A protein surface that mixes charged side chains, small hydrophobic patches and exposed backbone poses a chemical problem: a binder must cover the greasy parts while replacing the water it strips from the polar ones. The target here, a sporulation protein, presented such a surface, and a nanobody was mutated against it. All structures and binding effects described were predicted by computation, and none was measured.

Target sequence: MKRALIFVFMLVALAGCNGAKSQSEIEVKPLGNYTAVDQSEAEKAKKHIIQMEEVIEVKAVTLEKDLYLAVKVKHFDRLRLKKIRQNGFRRLEKTFPKKTIHVSTDKKIFMELDKIEKELRKNSITKKELEKRLKKLDEDMKG

Starting nanobody: EVQLVESGGGVVQPGGSLRLSCVASRIPVSTISVAWYRQTPGNQRDWLATILSSGSTYYADSVKGRFTVSRDNAKNTVYLQMNSLRPEDTALYYCRDKSSTYWGQGTLVTVSS

Here is the predicted structure of the unmutated complex.
């Protein structure tokens, strides 16, 4: 169930072993040590960031020394968005002094991190593929 | 703005359990991030837990392992299951949509022998 059941066929015989009565809530696995690349530190980062009043949703992925995080916030002007990013960076720098921390409020970056999180959760992305995706993401954050 | 209604508070003995409910109306609870807070008189509200729209959950260290947040989409409700309750858990409990500025009336939990 944890790894194999998430694959391609949600229909897989396992629909018969669950019991439809339990479909009333969505269980989302932590990204920790069940993925091709350990995401425990990304999950810890999300815990710190979701406490911020301005933050509605958060996505994060880590690889090696890099930690990429994006937040969904209420609509704010550019100055306030900058302050939110700076506060997020400051919180994470304290917790992860050896990481290179990348904080974004950009919707495209948020959506890309969401896709990567889903692929990690399904165990459908390799470390090499993750490296390529994060390199592309980093280039997008600079442009 | 989305308004959520808390319920399920009451009086319970130390070591007991209680389940709070947070009911949404007019918007599917699966589309919002919901956070639980508590407040004692004269103090700021303390963050306890959040369930994201994705279903991911996060907890304050003070309640991790004792409290569990969950979501029932069919009932449009978020729950806070509180176990191993202590007198210091006595507070007024709130749930809130993270995108909203609305605070409900709260539901009172009293833990006393």
């Amino acid at each position: 169930m944890k790894r194999a059941l998430i694959f391609v066929f949600m229909l897989v015989a396992l629909a018969g072993c669950n019991g439809a009565k339990s479909q009333s809530e969505i269980e989302v696995k932590p990204l920790g040590n069940y993925t091709a690349v350990d995401q425990s530190e990304a999950e810890k980062a999300k815990k710190h960031i979701i406490q911020m009043e301005e933050v509605i949703e958060v996505k994060a992925v880590t690889l090696e020394k890099d930690l990429y995080l994006a937040v969904k916030v209420k609509h704010f002007d550019r100055l306030r968005l900058k302050k939110i990013r700076q506060n997020g960076f400051r919180r994470l720098e304290k917790t992860f002094p050896k990481k290179t921390i990348h904080v974004s409020t950009d919707k495209k970056i948020f959506m890309e991190l969401d896709k990567i999180e889903k692929e990690l959760r399904k165990n459908s992305i390799t470390k090499k593929e993750l490296e390529k995706r994060l390199k592309k993401l980093d280039e997008d954050m600079k442009g | 703005e989305v308004q959520l209604v808390e319920s399920g508070g009451g009086v319970v003995q130390p070591g007991g359990s209680l389940r709070l409910s947070c009911v949404a109306s007019r918007i599917p609870v699966s589309t919002i991030s919901v956070a639980w807070y508590r407040q004692t008189p004269g103090n700021q509200r303390d963050w306890l837990a959040t369930i994201l729209s994705s279903g991911s959950t996060y907890y304050a260290d003070s309640v991790k392992g004792r409290f569990t947040v969950s979501r029932d989409n069919a009932k449009n409700t978020v729950y806070l299951q509180m176990n191993s309750l202590r007198p210091e858990d006595t507070a007024l409990y709130y749930c809130r949509d993270k995108s909203s500025t609305y605070w409900g009336q709260g539901t009172l939990v009293t833990v006393s022998s």

Residues are numbered sequentially along each chain, without an antibody scheme, and belong to the binder unless marked as the target's. In the starting model, CDR2 covered target Ile50 on a helix, CDR1 and CDR2 met a strand at target Glu57, and Lys98 of CDR3 bonded to the target backbone between them. Each variant was built on the best design so far, called the reference, and compared with it.

The first variant combined Leu52 to Phe, Gly55 to Ser and Arg96 to Lys, and its predicted hold was far looser. Leu52 had rested against target Ile50 and Glu57, Gly55 had grazed target Val28, and Arg96 had formed a salt bridge with target Glu53. The variant could not be placed reliably. Crowding by the phenyl ring was one possible cause, but no mutation was isolated.

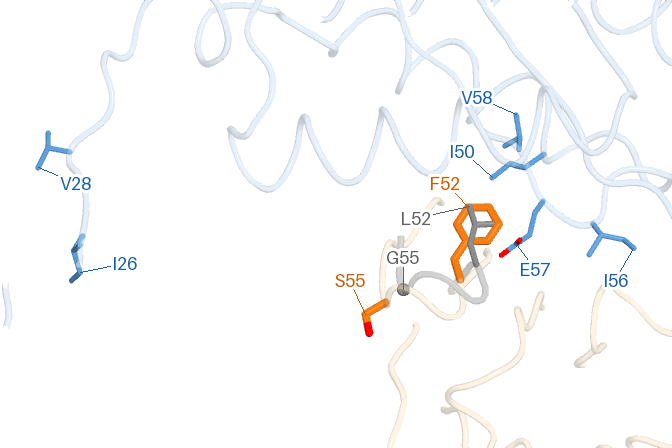
Leu52 to Phe and Gly55 to Ser near target Val28, Ile50 and Glu57, with old side chains gray, new ones orange and target residues blue. These views use one predicted model apiece and draw its polar contacts as dashes; a bond that most other predictions lack is treated as absent in the text.

Carrying Ile32 to Leu, Tyr58 to Phe and Ser99 to Arg, the binder was expected to attach less firmly. Ile32 had been marginal, Tyr58 had hydrogen-bonded to target Glu43 and Lys46, and Ser99 had touched target Ile56. With no dependable model of the new complex, the loss could not be apportioned.

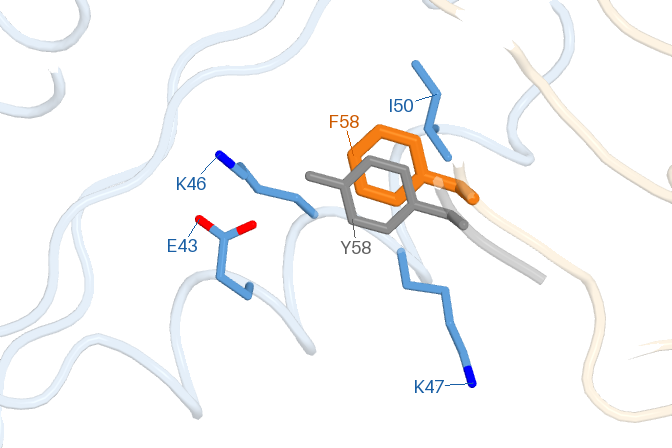
Tyr58 to Phe beside target Glu43, Lys46, Lys47 and Ile50.

Swapping Gly55 to Asp and Thr101 to Ile left an about equally good binder in the prediction. Asp55 found no lasting partner, and Ile101 in CDR3 only brushed target Lys74, as threonine had. Neither side chain seemed engaged enough to matter.

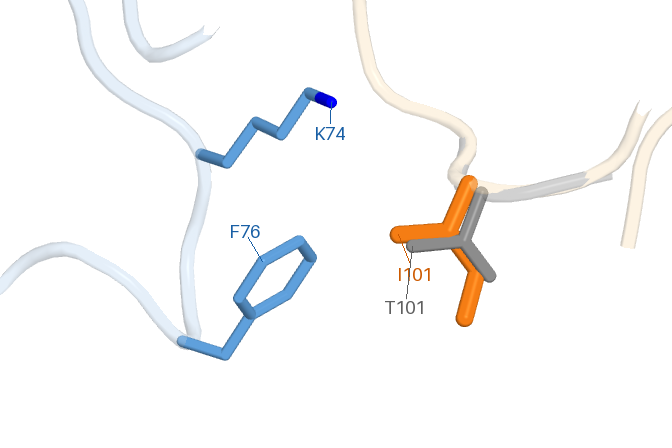
Thr101 to Ile near target Lys74 and Phe76.

Ile32 to Leu, Ser33 to Thr and Gly55 to Val made the modelled binder tighter than the reference. In CDR1, Thr33 kept serine's hydrogen bonds to target Glu57 and the backbone of target Ile56, and added packing against that isoleucine, plausibly through its extra methyl group. Val55 in CDR2 leaned on target Glu27, Leu32 had no steady contact, and Ser53 lost its backbone bond to target Glu57. The added packing may have explained the gain, and all three mutations were carried forward.

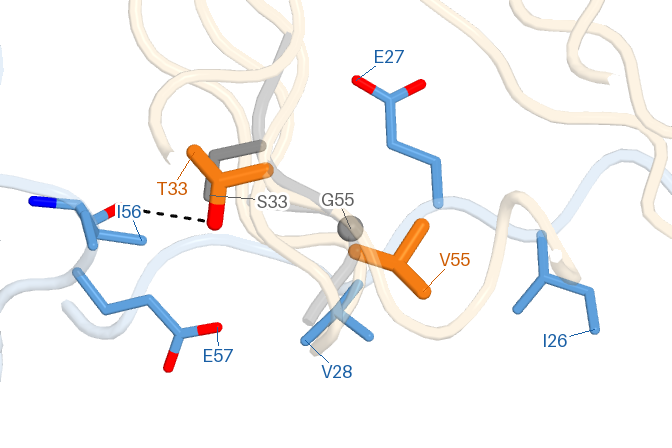
Ser33 to Thr and Gly55 to Val with target Glu27, Val28, Ile56 and Glu57.

According to the prediction, the variant with Thr50 to Phe and Ser53 to His bound worse than the reference. In CDR2, Phe50 reached target Gln51 as well as Ile50, and His53 added packing to its bond with target Glu57. Neighbouring residues also gained contacts, but Thr33 lost its bond to target Glu57, Tyr58 its bond to target Glu43, and Ser99 its contact with target Ile56. The larger rings perhaps disturbed more than they supplied.

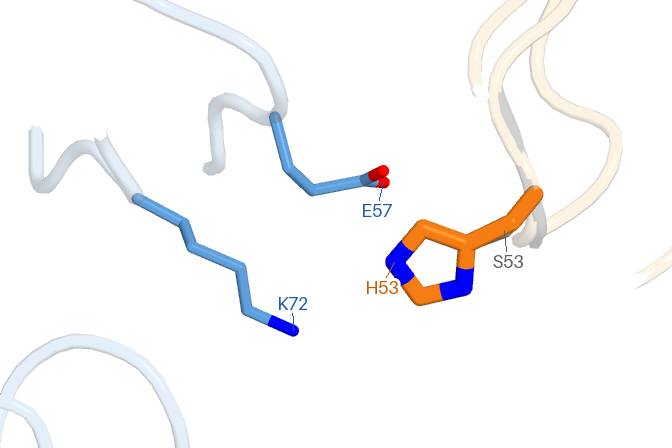
Ser53 to His near target Glu57 and Lys72, with the old binder laid onto the new pose.

Next came Ser56 to Asn and Tyr59 to Thr, both in CDR2, and the computed hold was neither tighter nor looser. Asn56 settled against target Val28, which serine had only skimmed, and the Thr59 backbone bonded to target Lys47. These gains may have been offset as Lys64 approached that same positive residue and Tyr58 lost its bond to target Glu43.

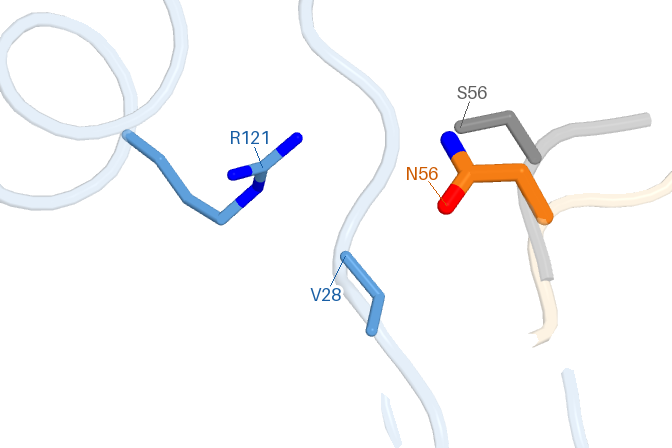
Ser56 to Asn near target Val28 and Arg121.

With Ser54 to Asp, Thr57 to Asn and Arg96 to His, the binder was predicted to attach about as firmly as before. Asp54 gained a salt bridge to target Lys59 but also lay near the acidic target Asp114 and Glu117. Asn57 gave up threonine's bond and packing with target Glu27, and His96 lost the bridge to target Glu53. Gains and losses apparently cancelled.

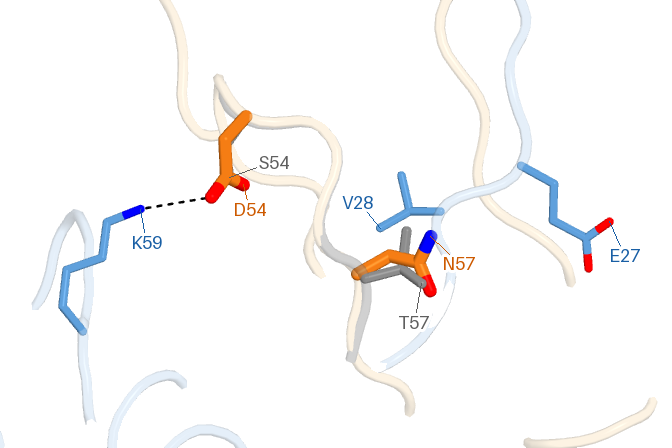
Ser54 to Asp and Thr57 to Asn with target Glu27, Val28 and Lys59.

Changing Thr33 to His, Tyr58 to Trp and Lys98 to Tyr left a far weaker predicted binder. Thr33 had held the target strand, Tyr58 had covered the helix, and Lys98 had bonded to the backbone of target Ile50, Met52 and Val55. No reliable complex emerged, perhaps because bulky rings entered all these closely fitted sites together.

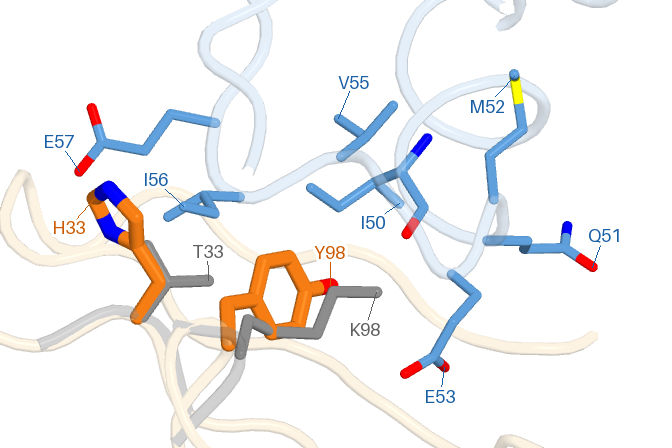
Lys98 to Tyr and Thr33 to His, laid onto the earlier pose, near target Ile50, Met52, Val55 and Ile56.

Thr57 to Tyr with Lys98 to Glu made the binder much looser in the computation. Thr57 had engaged target Glu27, and the variant's own contacts could not be established. Lysine can donate hydrogen bonds to backbone carbonyls, whereas a glutamate carboxylate cannot and is repelled by them, so position 98 was the likelier culprit.

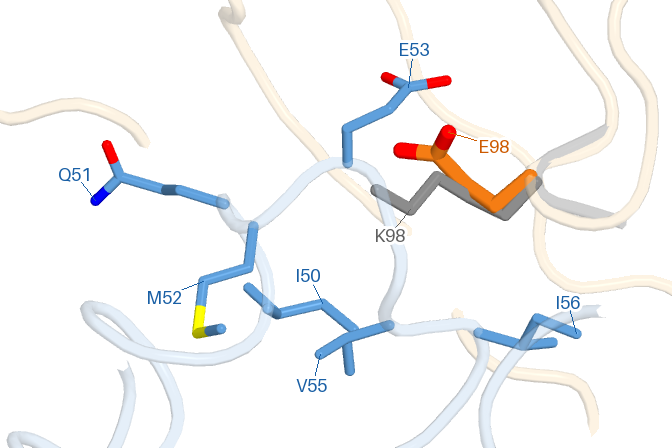
Lys98 to Glu, laid onto the earlier pose, near target Ile50, Met52, Glu53 and Val55.

The Val55 to Trp variant was predicted to bind much like the reference. The indole lay against target Glu25 and Val28 in place of Glu27. Meanwhile Thr33 and Tyr58 lost their bonds to target Glu57 and Glu43, respectively, and Lys98 its packing on target Ile56. The position appeared to have room for bulk without rewarding it.

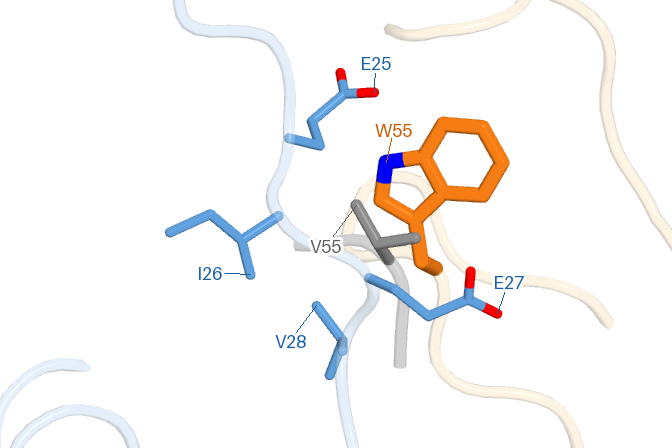
Val55 to Trp beside target Glu25, Ile26, Glu27 and Val28.

The mutations were then Val55 to Ile, Tyr59 to Leu and Ser99 to Ile, and the predicted hold was far looser. Ile55 moved to target Ile26 and Val28, Leu59 stayed marginal, and Ile99 still met target Ile56. The losses elsewhere matched those of the tryptophan variant, and some contacts were gained, so the contacts did not explain so large a drop.

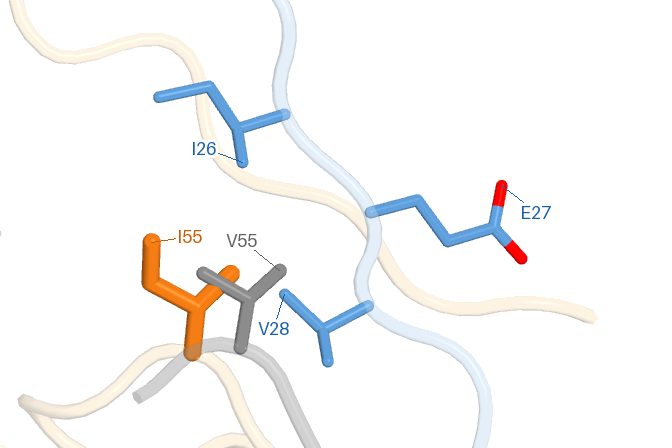
Val55 to Ile beside target Ile26, Glu27 and Val28.

Carrying only Ser99 to Arg, the binder was expected to attach less firmly. Arg99 still touched target Ile56, but its CDR3 neighbour Lys98 no longer did, and Tyr58 lost its bond to target Glu43, although Leu52 gained contact with target Glu57. Together with the earlier arginine and isoleucine variants, this suggested that position 99 suited a small residue.

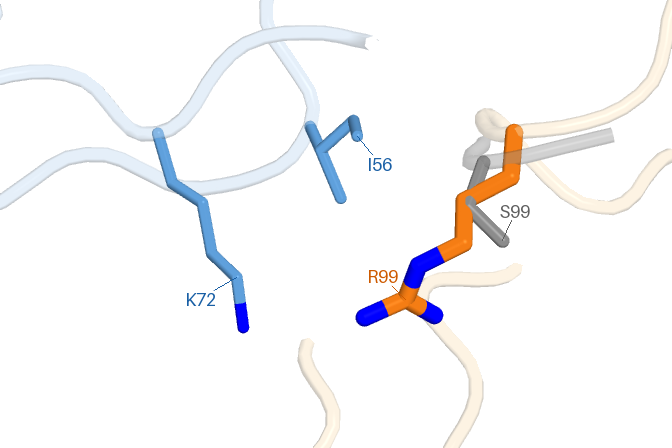
Ser99 to Arg near target Ile56 and Lys72.

Swapping Thr33 to Asn and Ser53 to Pro gave a much weaker binder in the prediction. Both original residues had hydrogen-bonded to target Glu57. Proline has no donor and constrains the loop, while asparagine changes the reach of the polar group. Either might have spoiled recognition of the strand, but the modelled complex was too uncertain to tell.

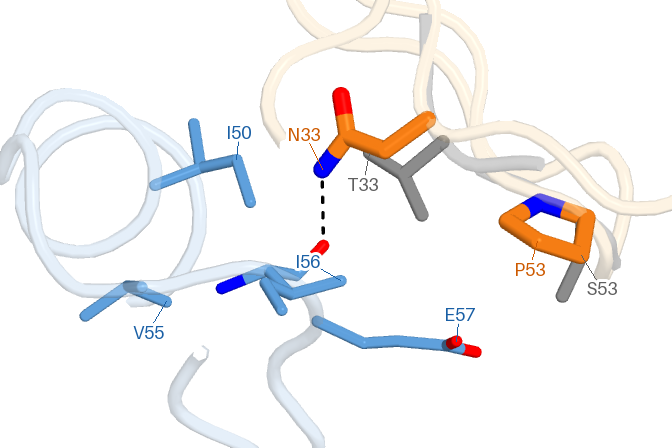
Thr33 to Asn and Ser53 to Pro near target Ile56 and Glu57.

Tyr58 to Ile and Lys98 to Tyr made predicted binding far looser than in the reference. The pair removed both the ring lying across target Lys46, Lys47 and Ile50 and the amine that met the target backbone, and no trustworthy placement remained. Every replacement of Lys98 had now accompanied a large loss, though always alongside other mutations.

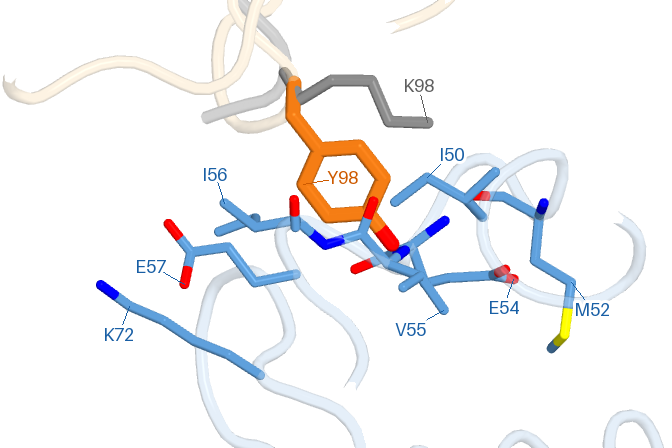
Lys98 to Tyr, laid onto the earlier pose, near target Ile50, Met52, Val55 and Ile56.

According to the prediction, the variant with Leu52 to Thr and Val55 to Gly bound better than the reference. Leu52 had rested on target Ile50, whereas Thr52 lay against target Glu57 and hydrogen-bonded to it. The restored Gly55 gave up contact with target Glu27, and the binder shifted. Ser54 gained a bond to target Glu57 as Thr33 lost its own, while Tyr58 parted from target Glu43 and Lys98 from target Ile56. The smaller residues may have let CDR2 gather its hydroxyls around the carboxylate. Both mutations were kept.

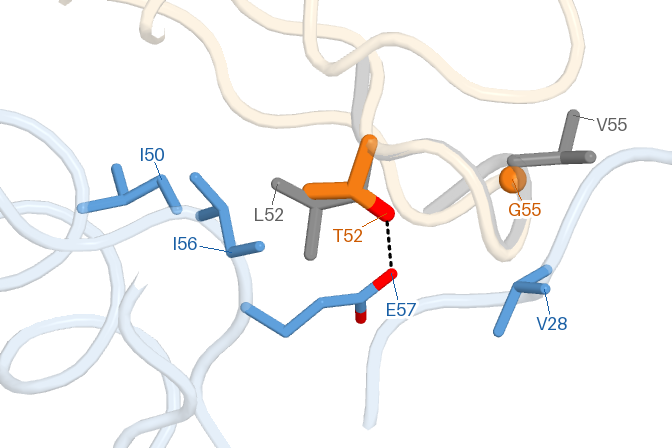
Leu52 to Thr and Val55 to Gly near target Val28, Ile50 and Glu57, with the old binder laid onto the new pose.

Tyr58 to Phe was then tried alone, and the computed hold was tighter. The ring kept its contacts with target Lys46, Ile50 and Val58 and added target Lys47, while Gly55 formed a backbone-to-backbone hydrogen bond with target Val28. In the shifted pose the tyrosine hydroxyl had no target partner, so removing it probably eased packing at little cost. When this mutation appeared in the second variant, the hydroxyl still had bonds to lose and Arg99 came with it. This time Phe58 entered the reference.

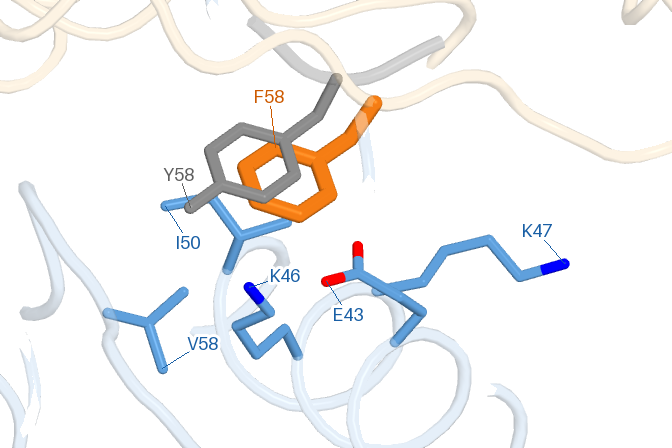
Tyr58 to Phe among target Glu43, Lys46, Lys47, Ile50 and Val58.

With Arg96 to Lys, the binder was predicted to attach with about equal firmness. The salt bridge from CDR3 to target Glu53 disappeared, and lysine found no stable substitute. That bridge seemed to contribute little, as is common when water competes for both charges.

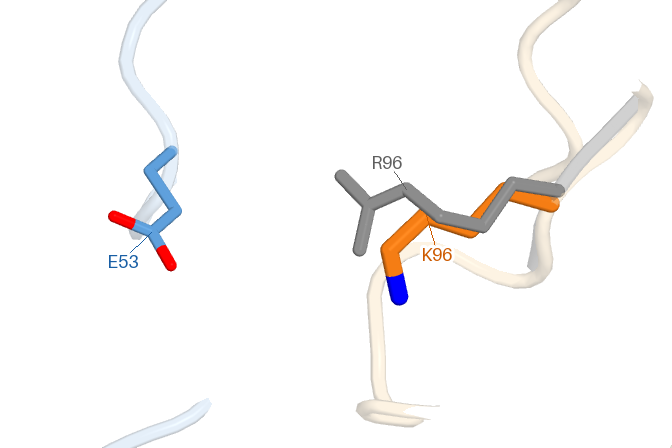
Arg96 to Lys near target Glu53.

Changing Ser54 to Glu and Phe58 to Glu left a far weaker predicted binder. Ser54 had bonded to target Glu57, which a glutamate would tend to repel, and Phe58 had covered a largely nonpolar patch where a charge would be costly to bury. Both explanations remained inferences, since the variant had no well-defined binding position.

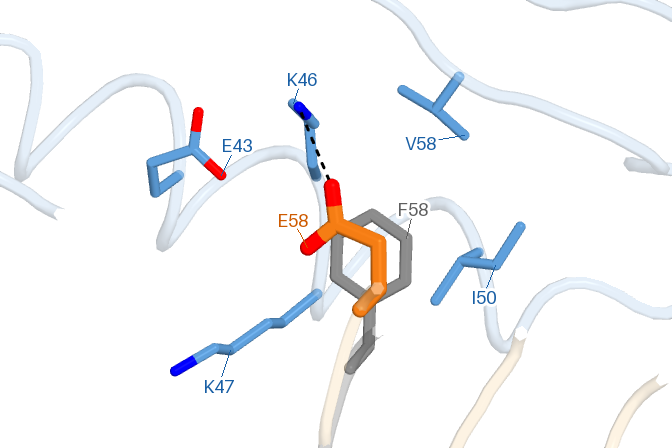
Phe58 to Glu among target Glu43, Lys46, Lys47, Ile50 and Val58.

The best design overall was therefore the reference containing Phe58. It differed from the start by Ile32 to Leu, Ser33 to Thr, Leu52 to Thr and Tyr58 to Phe, with position 55 back at glycine. It was predicted to bind far better than the starting nanobody, and its interface was modelled with confidence.

Final nanobody: EVQLVESGGGVVQPGGSLRLSCVASRIPVSTLTVAWYRQTPGNQRDWLATITSSGSTFYADSVKGRFTVSRDNAKNTVYLQMNSLRPEDTALYYCRDKSSTYWGQGTLVTVSS

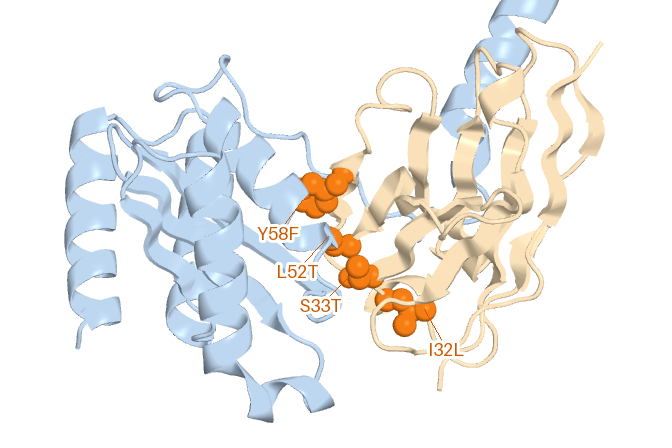
The whole final complex, with the target pale blue, the binder pale orange and side chains that differ from the start as orange spheres.

For this target, the predictions favored small hydroxyl residues along the strand: threonine at 33 against target Ile56, and threonine or serine at 52 to 54 around target Glu57. In the final pose they favored glycine at 55, backbone to backbone with target Val28, and phenylalanine at 58 over target Lys46, Lys47, Ile50 and Val58. Lysine at 98 appeared to anchor the binder to the backbone of target Ile50, Met52 and Val55. Framework Trp47 and Asp61 also met the helix but were never varied, while the Arg96 salt bridge seemed dispensable. The predictions argued against enlarging Ser99 and, on the less direct evidence of combined mutations, against replacing Lys98, putting rings at 33, 50, 52 or 53, or placing a negative charge at 58.